# Mutations in a minibinder against an ArsR-family regulator

The binder covered two largely helical stretches of its target, an ArsR-family DNA-binding transcriptional regulator. One lay near the N-terminus and the other along the C-terminal helix, and both presented leucines and aromatic rings bordered by charged side chains. All structures and binding outcomes here were computed, and none was measured.

Target sequence: MDNNSPELDTIFLAFADSTRRAVLRRLGDGPASVSDLAAPFDMALPPFMKHIRTLENAGLITTEKVGRVRTCELNPEKYAAVEDWLKEQRQQWASRYRKLDQLLKQLKEKDK

Starting sequence of the 90-residue binder: MSEKLKKAIELLEKSMKAIAEDKGDAEPLVKEFMEAVKELNAEEVVEAIKEFEELGKKYPIDKIMNEIFKYVFNNQLAKNIEKLEEKIKQ

This is the structural model for those sequences.
């Protein structure tokens, strides 16, 4: 079974844009409306909403619409899950290098 | 250096530079980078990781992005190791 996660690819791409990183930093201070989040950017609302949808699809934020106001909030459970995934990978790093070196030596001996 | 490795390192550098400048959209570069890593054999992944560490000195990126890059490499390395294990057992 592959160790790949489609969710991690989506999260990586969500962090790849500077506007989306700025939005996430602001939401670290608490919930905010889409209007408040958009205000610092010289950007029309439709392209800004694409950024919001990208973050929501990645699970990094949640949104709720009440009337005409859409409020955004960080999803702390997703952040914790991402950090746990990354910590697990870091713990496996040295072991994988040692295993690779072992296997390459075995292959060289077998080809002699 | 293989053409696949040259491509992966080029995309890696462009991605890291765009992220470190904290300006604009690096998403297309990151997408291409992730696909390019899938084409690398185990030795090429190890070499790409060494380049990533050197590039990090030139283009410092935040901790979570740095760890995600490492994950992409580490995931491909795990797949390559599985294939080498199968080859040795045959």
């Amino acid at each position: 079974m592959d160790n790949n996660s489609p969710e991690l690819d989506t999260i990586f791409l969500a962090f790849a844009d500077s506007t989306r990183r700025a939005v996430l930093r602001r939401l670290g201070d608490g919930p905010a409306s889409v209007s408040d989040l958009a205000a610092p950017f010289d950007m029309a609302l439709p392209p800004f909403m694409k950024h919001i949808r990208t973050l929501e699809n990645a699970g990094l934020i949640t949104t709720e619409k009440v009337g005409r106001v859409r409020t955004c909030e960080l999803n702390p459970e997703k952040y914790a899950a991402v950090e746990d995934w990354l910590k697990e990978q870091r713990q496996q790093w040295a072991s994988r290098y040692r295993k690779l070196d072992q296997l390459l030596k075995q292959l060289k001996e077998k080809d002699k | 250096m293989s053409e696949k490795l040259k491509k992966a390192i080029e995309l890696l550098e462009k991605s890291m530079k765009a992220i470190a400048e904290d300006k604009g959209d690096a998403e297309p570069l990151v997408k291409e980078f992730m696909e390019a890593v899938k084409e690398l054999n185990a030795e090429e992944v190890v070499e790409a990781i060494k380049e990533f560490e050197e590039l990090g000195k030139k283009y410092p990126i935040d901790k979570i992005m740095n760890e995600i890059f490492k994950y992409v490499f580490n995931n491909q390395l795990a797949k390559n190791i599985e294939k080498l294990e199968e080859k040795i057992k045959q």

Each trial mutated the best design so far and was compared with it.

## Trial 1: E27N

Binder E27, in helix 2, packed against target L13 and formed a salt bridge with target R20. The model indicated that E27N weakened the interface. Asparagine kept the L13 contact but lost the bridge, probably because it is shorter and uncharged. The starting design was retained.

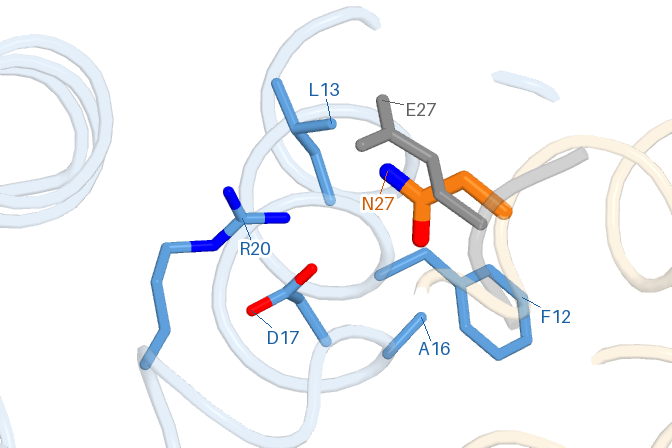
E27N near target L13 and R20, with the old side chain gray, the new one orange and target residues blue. The close-ups each come from a single predicted structure, whose polar contacts are dashed; the text follows the consensus of the predictions, so the two can differ.

## Trial 2: D25S

Binder D25, in the loop before helix 2, lay against target D17, placing two negative charges close together. The D25S variant was predicted to bind more tightly. Serine kept the contact without the charge, which probably relieved repulsion. D25S was carried forward.

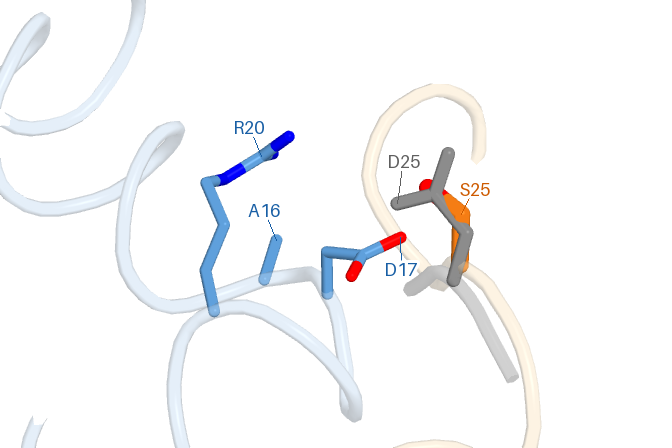
D25S near target A16, D17 and R20.

## Trial 3: L84F

Binder L84, in helix 4, packed against target L103. L84F gave a weaker predicted binder and was dropped. The ring reached target L103, L104 and L107, but binder K87 and I88 lost their contacts with L107 and L103, respectively. The larger side chain may have disturbed its neighbors' packing.

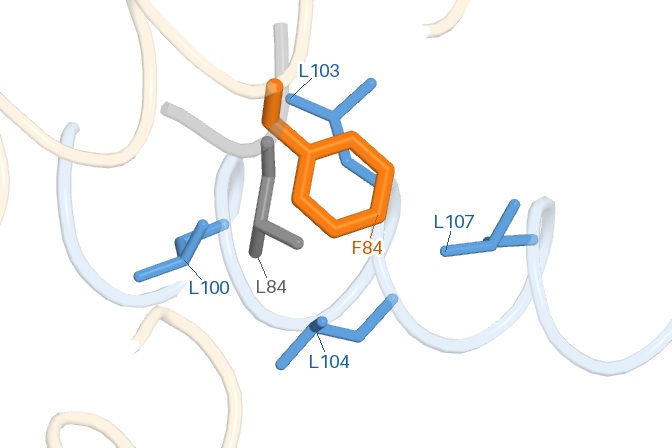
L84F near target L100, L103, L104 and L107.

## Trial 4: E27G

Binder E27 still touched target L13 and paired with target R20. Carrying E27G, the binder was expected to bind less well, and the mutation was set aside. Glycine only grazed target L13 and A16, and binder K31 also lost contact with L13. The missing salt bridge was again a likely cause, perhaps compounded by glycine's low helix propensity.

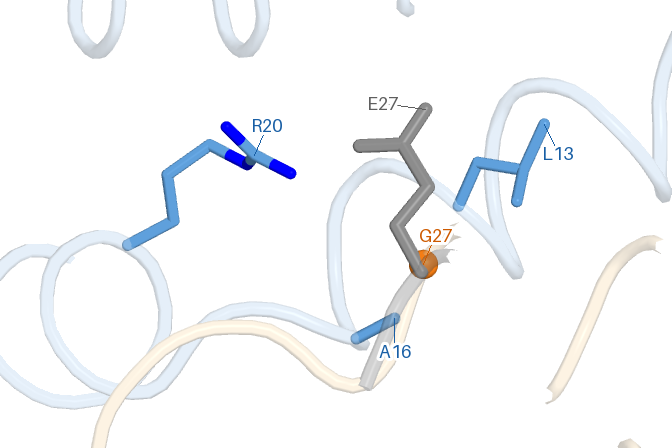
E27G near target L13, A16 and R20.

## Trial 5: D22Y+I88D

Binder loop residue D22 formed salt bridges with target R21 and R25, while binder I88, in helix 4, packed against target L103, Q106 and L107. In the model, D22Y+I88D greatly weakened the interface, and both were dropped.

Tyrosine rested on target S18 without either bridge, and binder G24 lost its backbone-to-backbone hydrogen bond with S18. The new aspartate paired with target K110 but gave up the hydrophobic packing. Either mutation could have caused the decline.

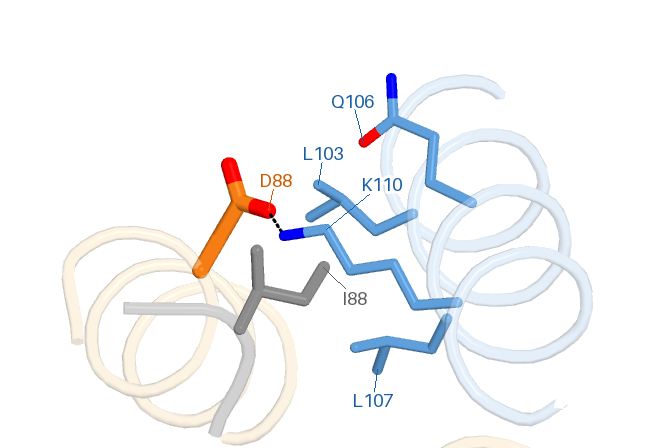
I88D near target L103, Q106, L107 and K110.

## Trial 6: E85K

Binder E85, in helix 4, packed against target K99 and L103 and formed a salt bridge with K99. The E85K variant was predicted to bind more weakly and was not kept. Lysine retained only the L103 contact. The charge reversal removed the bridge, although this alone did not establish the cause.

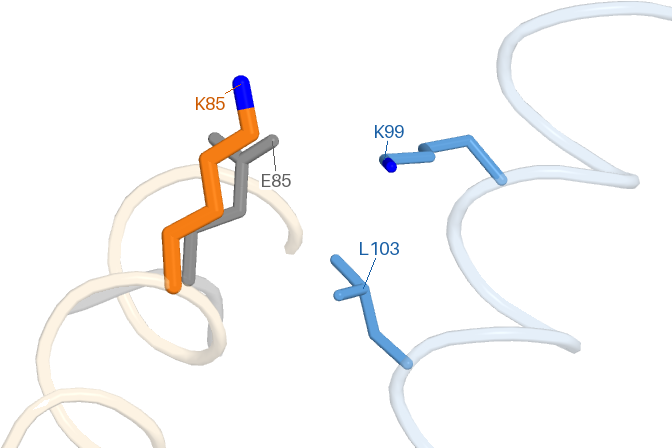
E85K near target K99 and L103.

## Trial 7: E85Q

E85Q replaced the same binder glutamate, the partner of target K99, with a neutral amide of similar size. It left a much weaker predicted binder and was discarded. The variant could not be placed reliably on the target, so no contacts were available to explain the result.

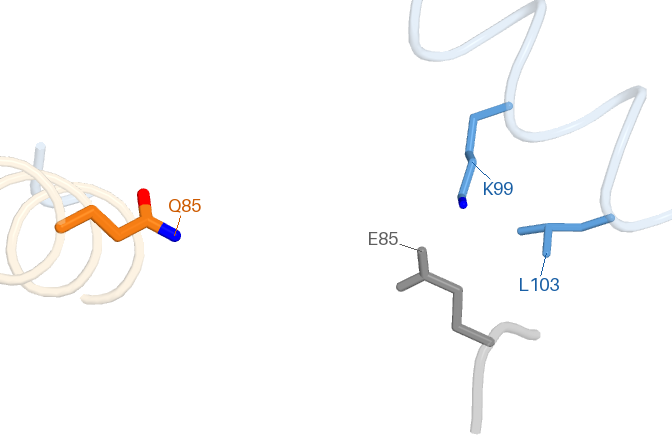
E85Q near target K99 and L103, with the variant laid onto the earlier design's pose.

## Trial 8: M65R

Binder M65, in helix 4, packed against target F12 and F15. With M65R, modelled binding was far worse, and methionine was retained. Arginine left both rings and lay against the like-charged target R21. The binder's loop also lost the hydrogen bonds from G24 to target S18 and the bridge from D22 to target R25. Lost aromatic packing and charge repulsion probably both contributed.

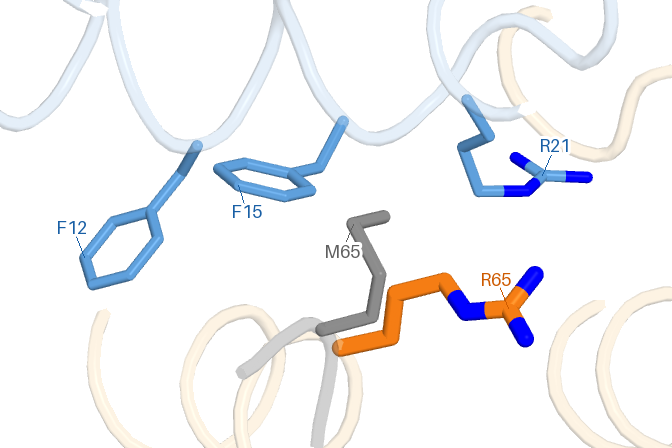
M65R near target F12, F15 and R21.

## Trial 9: L77M

Binder L77, in helix 4, made only marginal contact with target R96, Y97 and L100. The model indicated that L77M strengthened the interface. Methionine packed against all three and target W93, while binder F73 gained contact with W93 and binder A78 with R96. The longer, flexible side chain apparently filled space that branched leucine could not. L77M was carried forward alongside D25S.

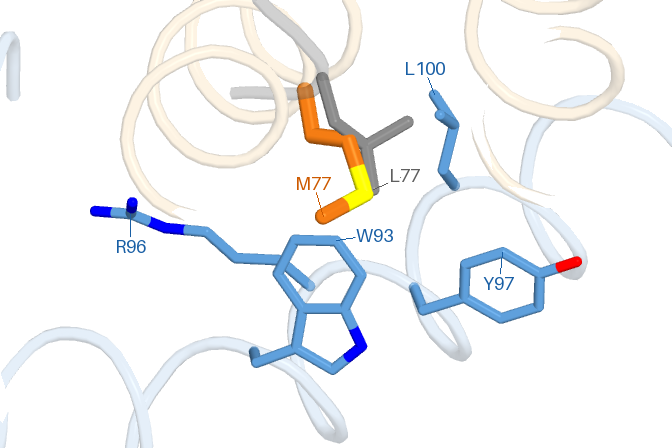
L77M near target W93, R96, Y97 and L100.

## Trial 10: E85M

In the updated design, binder E85 still bridged to target K99 and touched target L103. The E85M variant was predicted to bind far more weakly and was dropped. As with glutamine, no dependable pose emerged, leaving the structural cause unknown.

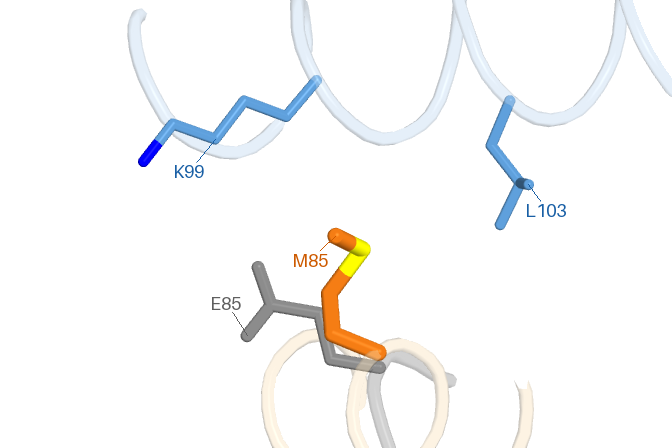
E85M near target K99 and L103.

## Trial 11: E43L

Binder E43, in helix 3, packed against target L104. E43L produced a weaker binder in the model and was not kept. Leucine maintained that contact but added none, while binder A42, I49 and K70 lost contact with target L104, Y97 and W93, respectively. These scattered losses suggested a shift in packing, although its origin was unclear.

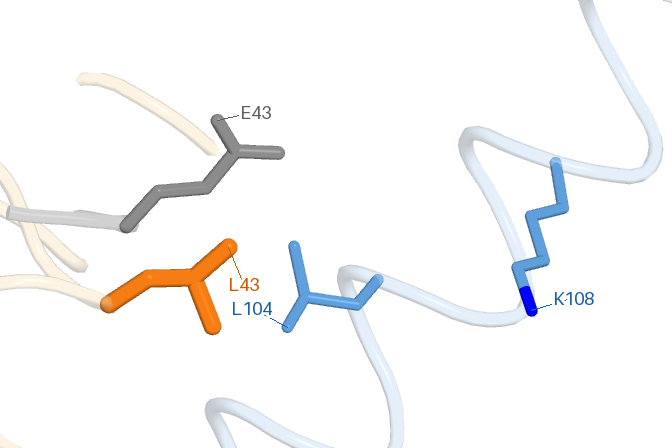
E43L near target L104 and K108.

## Trial 12: L84R

Binder L84 now packed against target L103 and L104. Carrying L84R, the binder was expected to bind far worse, so leucine stayed. Arginine touched target L103 and L107 but formed no salt bridge, and binder I88 lost contact with L103, as it had with L84F. Both larger residues seemed to disrupt this leucine patch, with an unpaired charge probably adding to the cost.

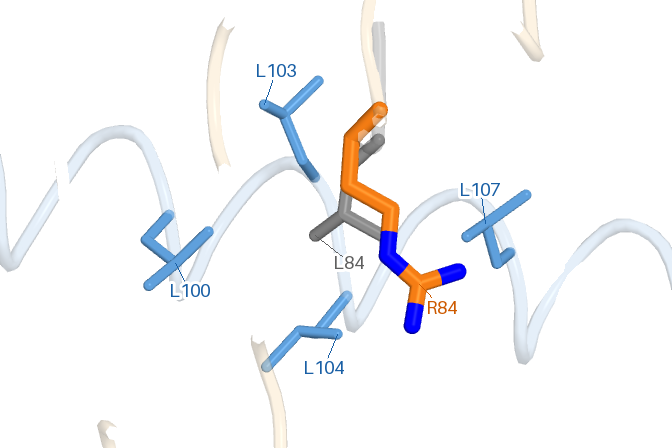
L84R near target L100, L103, L104 and L107.

## Trial 13: N74D+E85L

Binder N74, in helix 4, hydrogen-bonded to target R96 and to the side chain and backbone of target Q89, and packed against target W93. Binder E85 paired with target K99. The model indicated that N74D+E85L severely weakened the interface, and both were discarded.

Aspartate gained a salt bridge with target R96 and a hydrogen bond to target N3 but lost the Q89 bonds, plausibly because it lacks asparagine's amide donor. Leucine touched only target L103. Since other neutral residues at binder position 85 had fared badly alone, the decline could not be assigned to N74D.

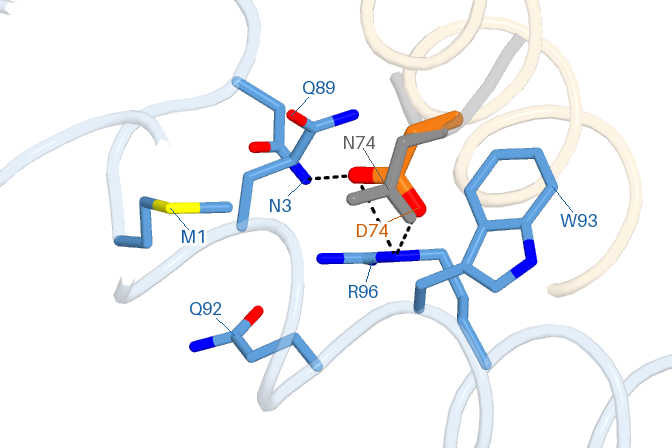
N74D near target N3, Q89, W93 and R96.

## Trial 14: I68L+N80Q

In binder helix 4, I68 packed against target F12, and N80 only brushed target L100. The I68L+N80Q variant was predicted to bind more tightly, and both mutations were carried forward. The new residues made essentially the same contacts as the old ones, while binder S25 gained a hydrogen bond to target D17. Leucine and glutamine both favor helices more than the residues they replaced, which may have helped, but neither was tested alone.

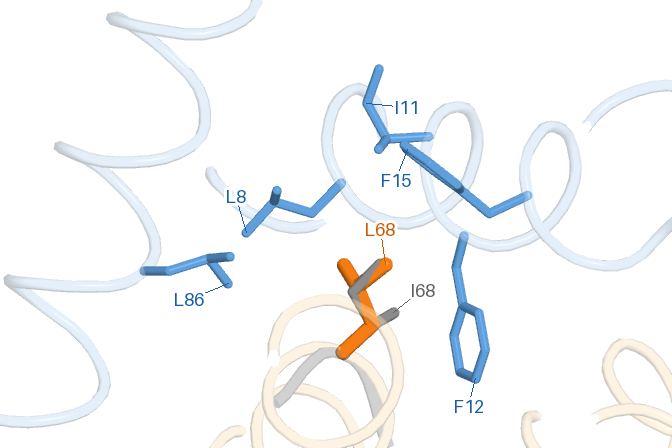
I68L near target L8, F12, F15 and L86.

## Trial 15: K23E+I81L

Binder loop residue K23 lightly touched target S18, and binder I81, in helix 4, packed against target R96, K99, L100 and L103. K23E+I81L left an about equally good predicted binder and was not adopted. Glutamate remained peripheral, and leucine kept all of isoleucine's contacts except L103. Both sites may have been tolerant, although opposing effects could have cancelled.

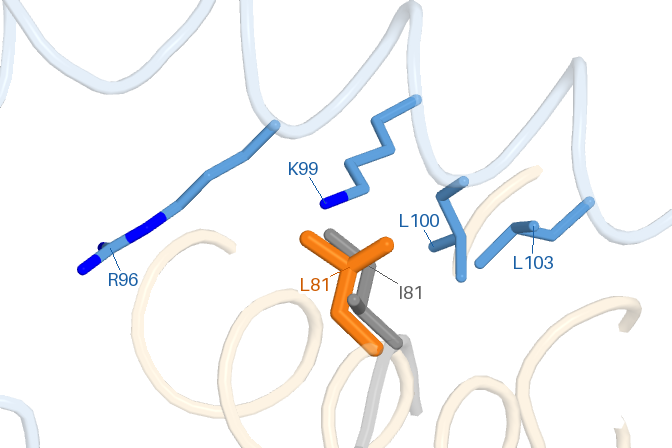
I81L near target R96, K99, L100 and L103.

## Trial 16: A42L+L68Y

Binder A42, in helix 3, packed against target L100 and L104, and binder L68 against target F12. With A42L+L68Y, computed binding was far worse, and both were dropped. The new leucine touched only L100. Tyrosine kept the F12 contact and hydrogen-bonded to target D9, but binder V30 and M34 both lost contact with F12. Added bulk at either site may have forced the helices out of position.

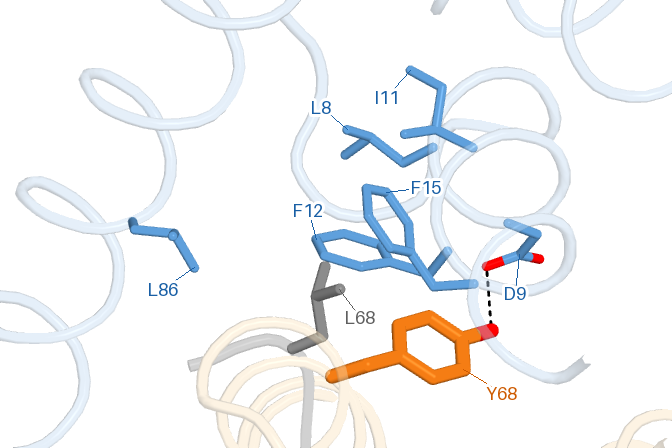
L68Y near target L8, D9, F12 and F15.

## Trial 17: E27F

Binder E27 had kept its contact with target L13 and its bridge to target R20. The model indicated that E27F greatly weakened the interface, so glutamate stayed. The ring packed against target D9, F12, L13 and A16, but the bridge disappeared, binder V30 lost contact with L13 and A16, and binder S25 lost its bond to target D17. Phenylalanine probably shifted helix 2, compounding the loss of the bridge common to all three replacements.

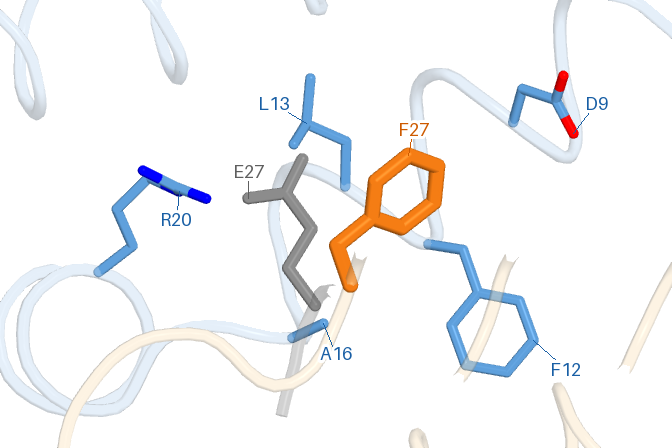
E27F near target F12, L13, A16 and R20.

## Trial 18: E85R

Binder E85 again paired with target K99 and packed against target L103. The E85R variant was predicted to bind about as well as the best design so far and was not adopted. Arginine kept the L103 contact while sitting near the like-charged K99, so the salt bridge appeared dispensable. Charged replacements fared better here than neutral ones, although they were tested in different backgrounds and the contacts did not explain the pattern.

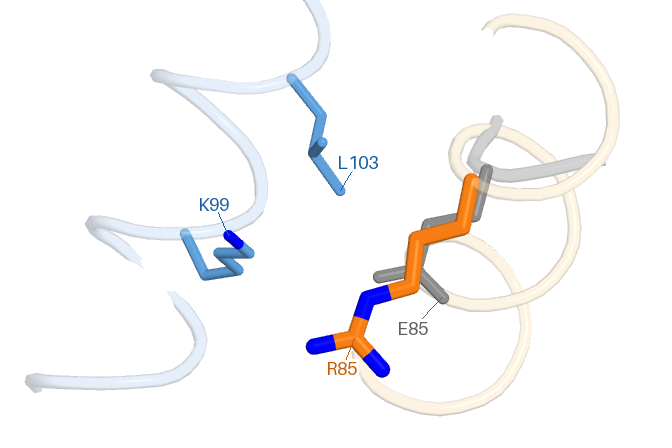
E85R near target K99 and L103.

## The final design

The best design overall carried D25S+I68L+L77M+N80Q. It was predicted to bind far better than the starting design, with a confidently modelled interface.

Final sequence: MSEKLKKAIELLEKSMKAIAEDKGSAEPLVKEFMEAVKELNAEEVVEAIKEFEELGKKYPIDKIMNELFKYVFNNQMAKQIEKLEEKIKQ

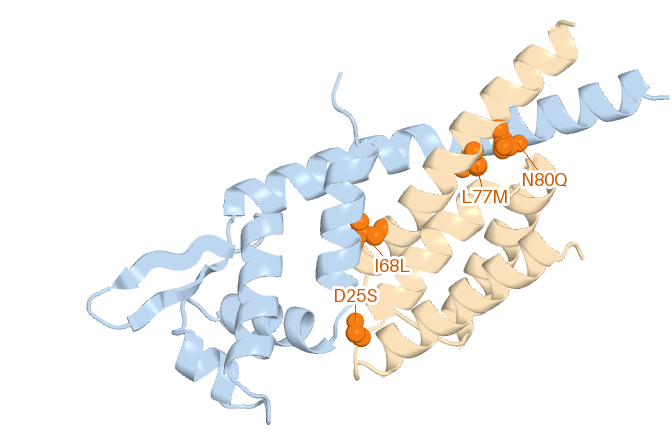
The final complex, with the target pale blue, the binder pale orange and side chains that differ from the start shown as orange spheres.

## What the target wants from a binder

The predictions favored close hydrophobic packing on two patches. Binder V30, M34, I64, M65, L68, F69 and V72 covered the patch formed by target F12, L13 and F15. Binder A42, V46, I49, F73, M77, I81, L84 and I88 followed the target's C-terminal helix from W93 to L107. Many of these positions were never varied, but the trials supported methionine at binder positions 65 and 77 and leucine at 84.

At the polar margins, the predictions favored glutamate at binder position 27, opposite target R20, and a small, neutral serine at 25, beside target D17. Binder D22, paired with target R21 and R25, and binder N74, bonded to target Q89 and R96, appeared worth keeping, though neither was mutated alone. Binder position 85 was best served by glutamate or arginine.

The predictions disfavored arginine on the hydrophobic patches, glutamine or methionine at binder position 85, and aromatic rings at 27 or 84, where new contacts came at the expense of neighboring ones.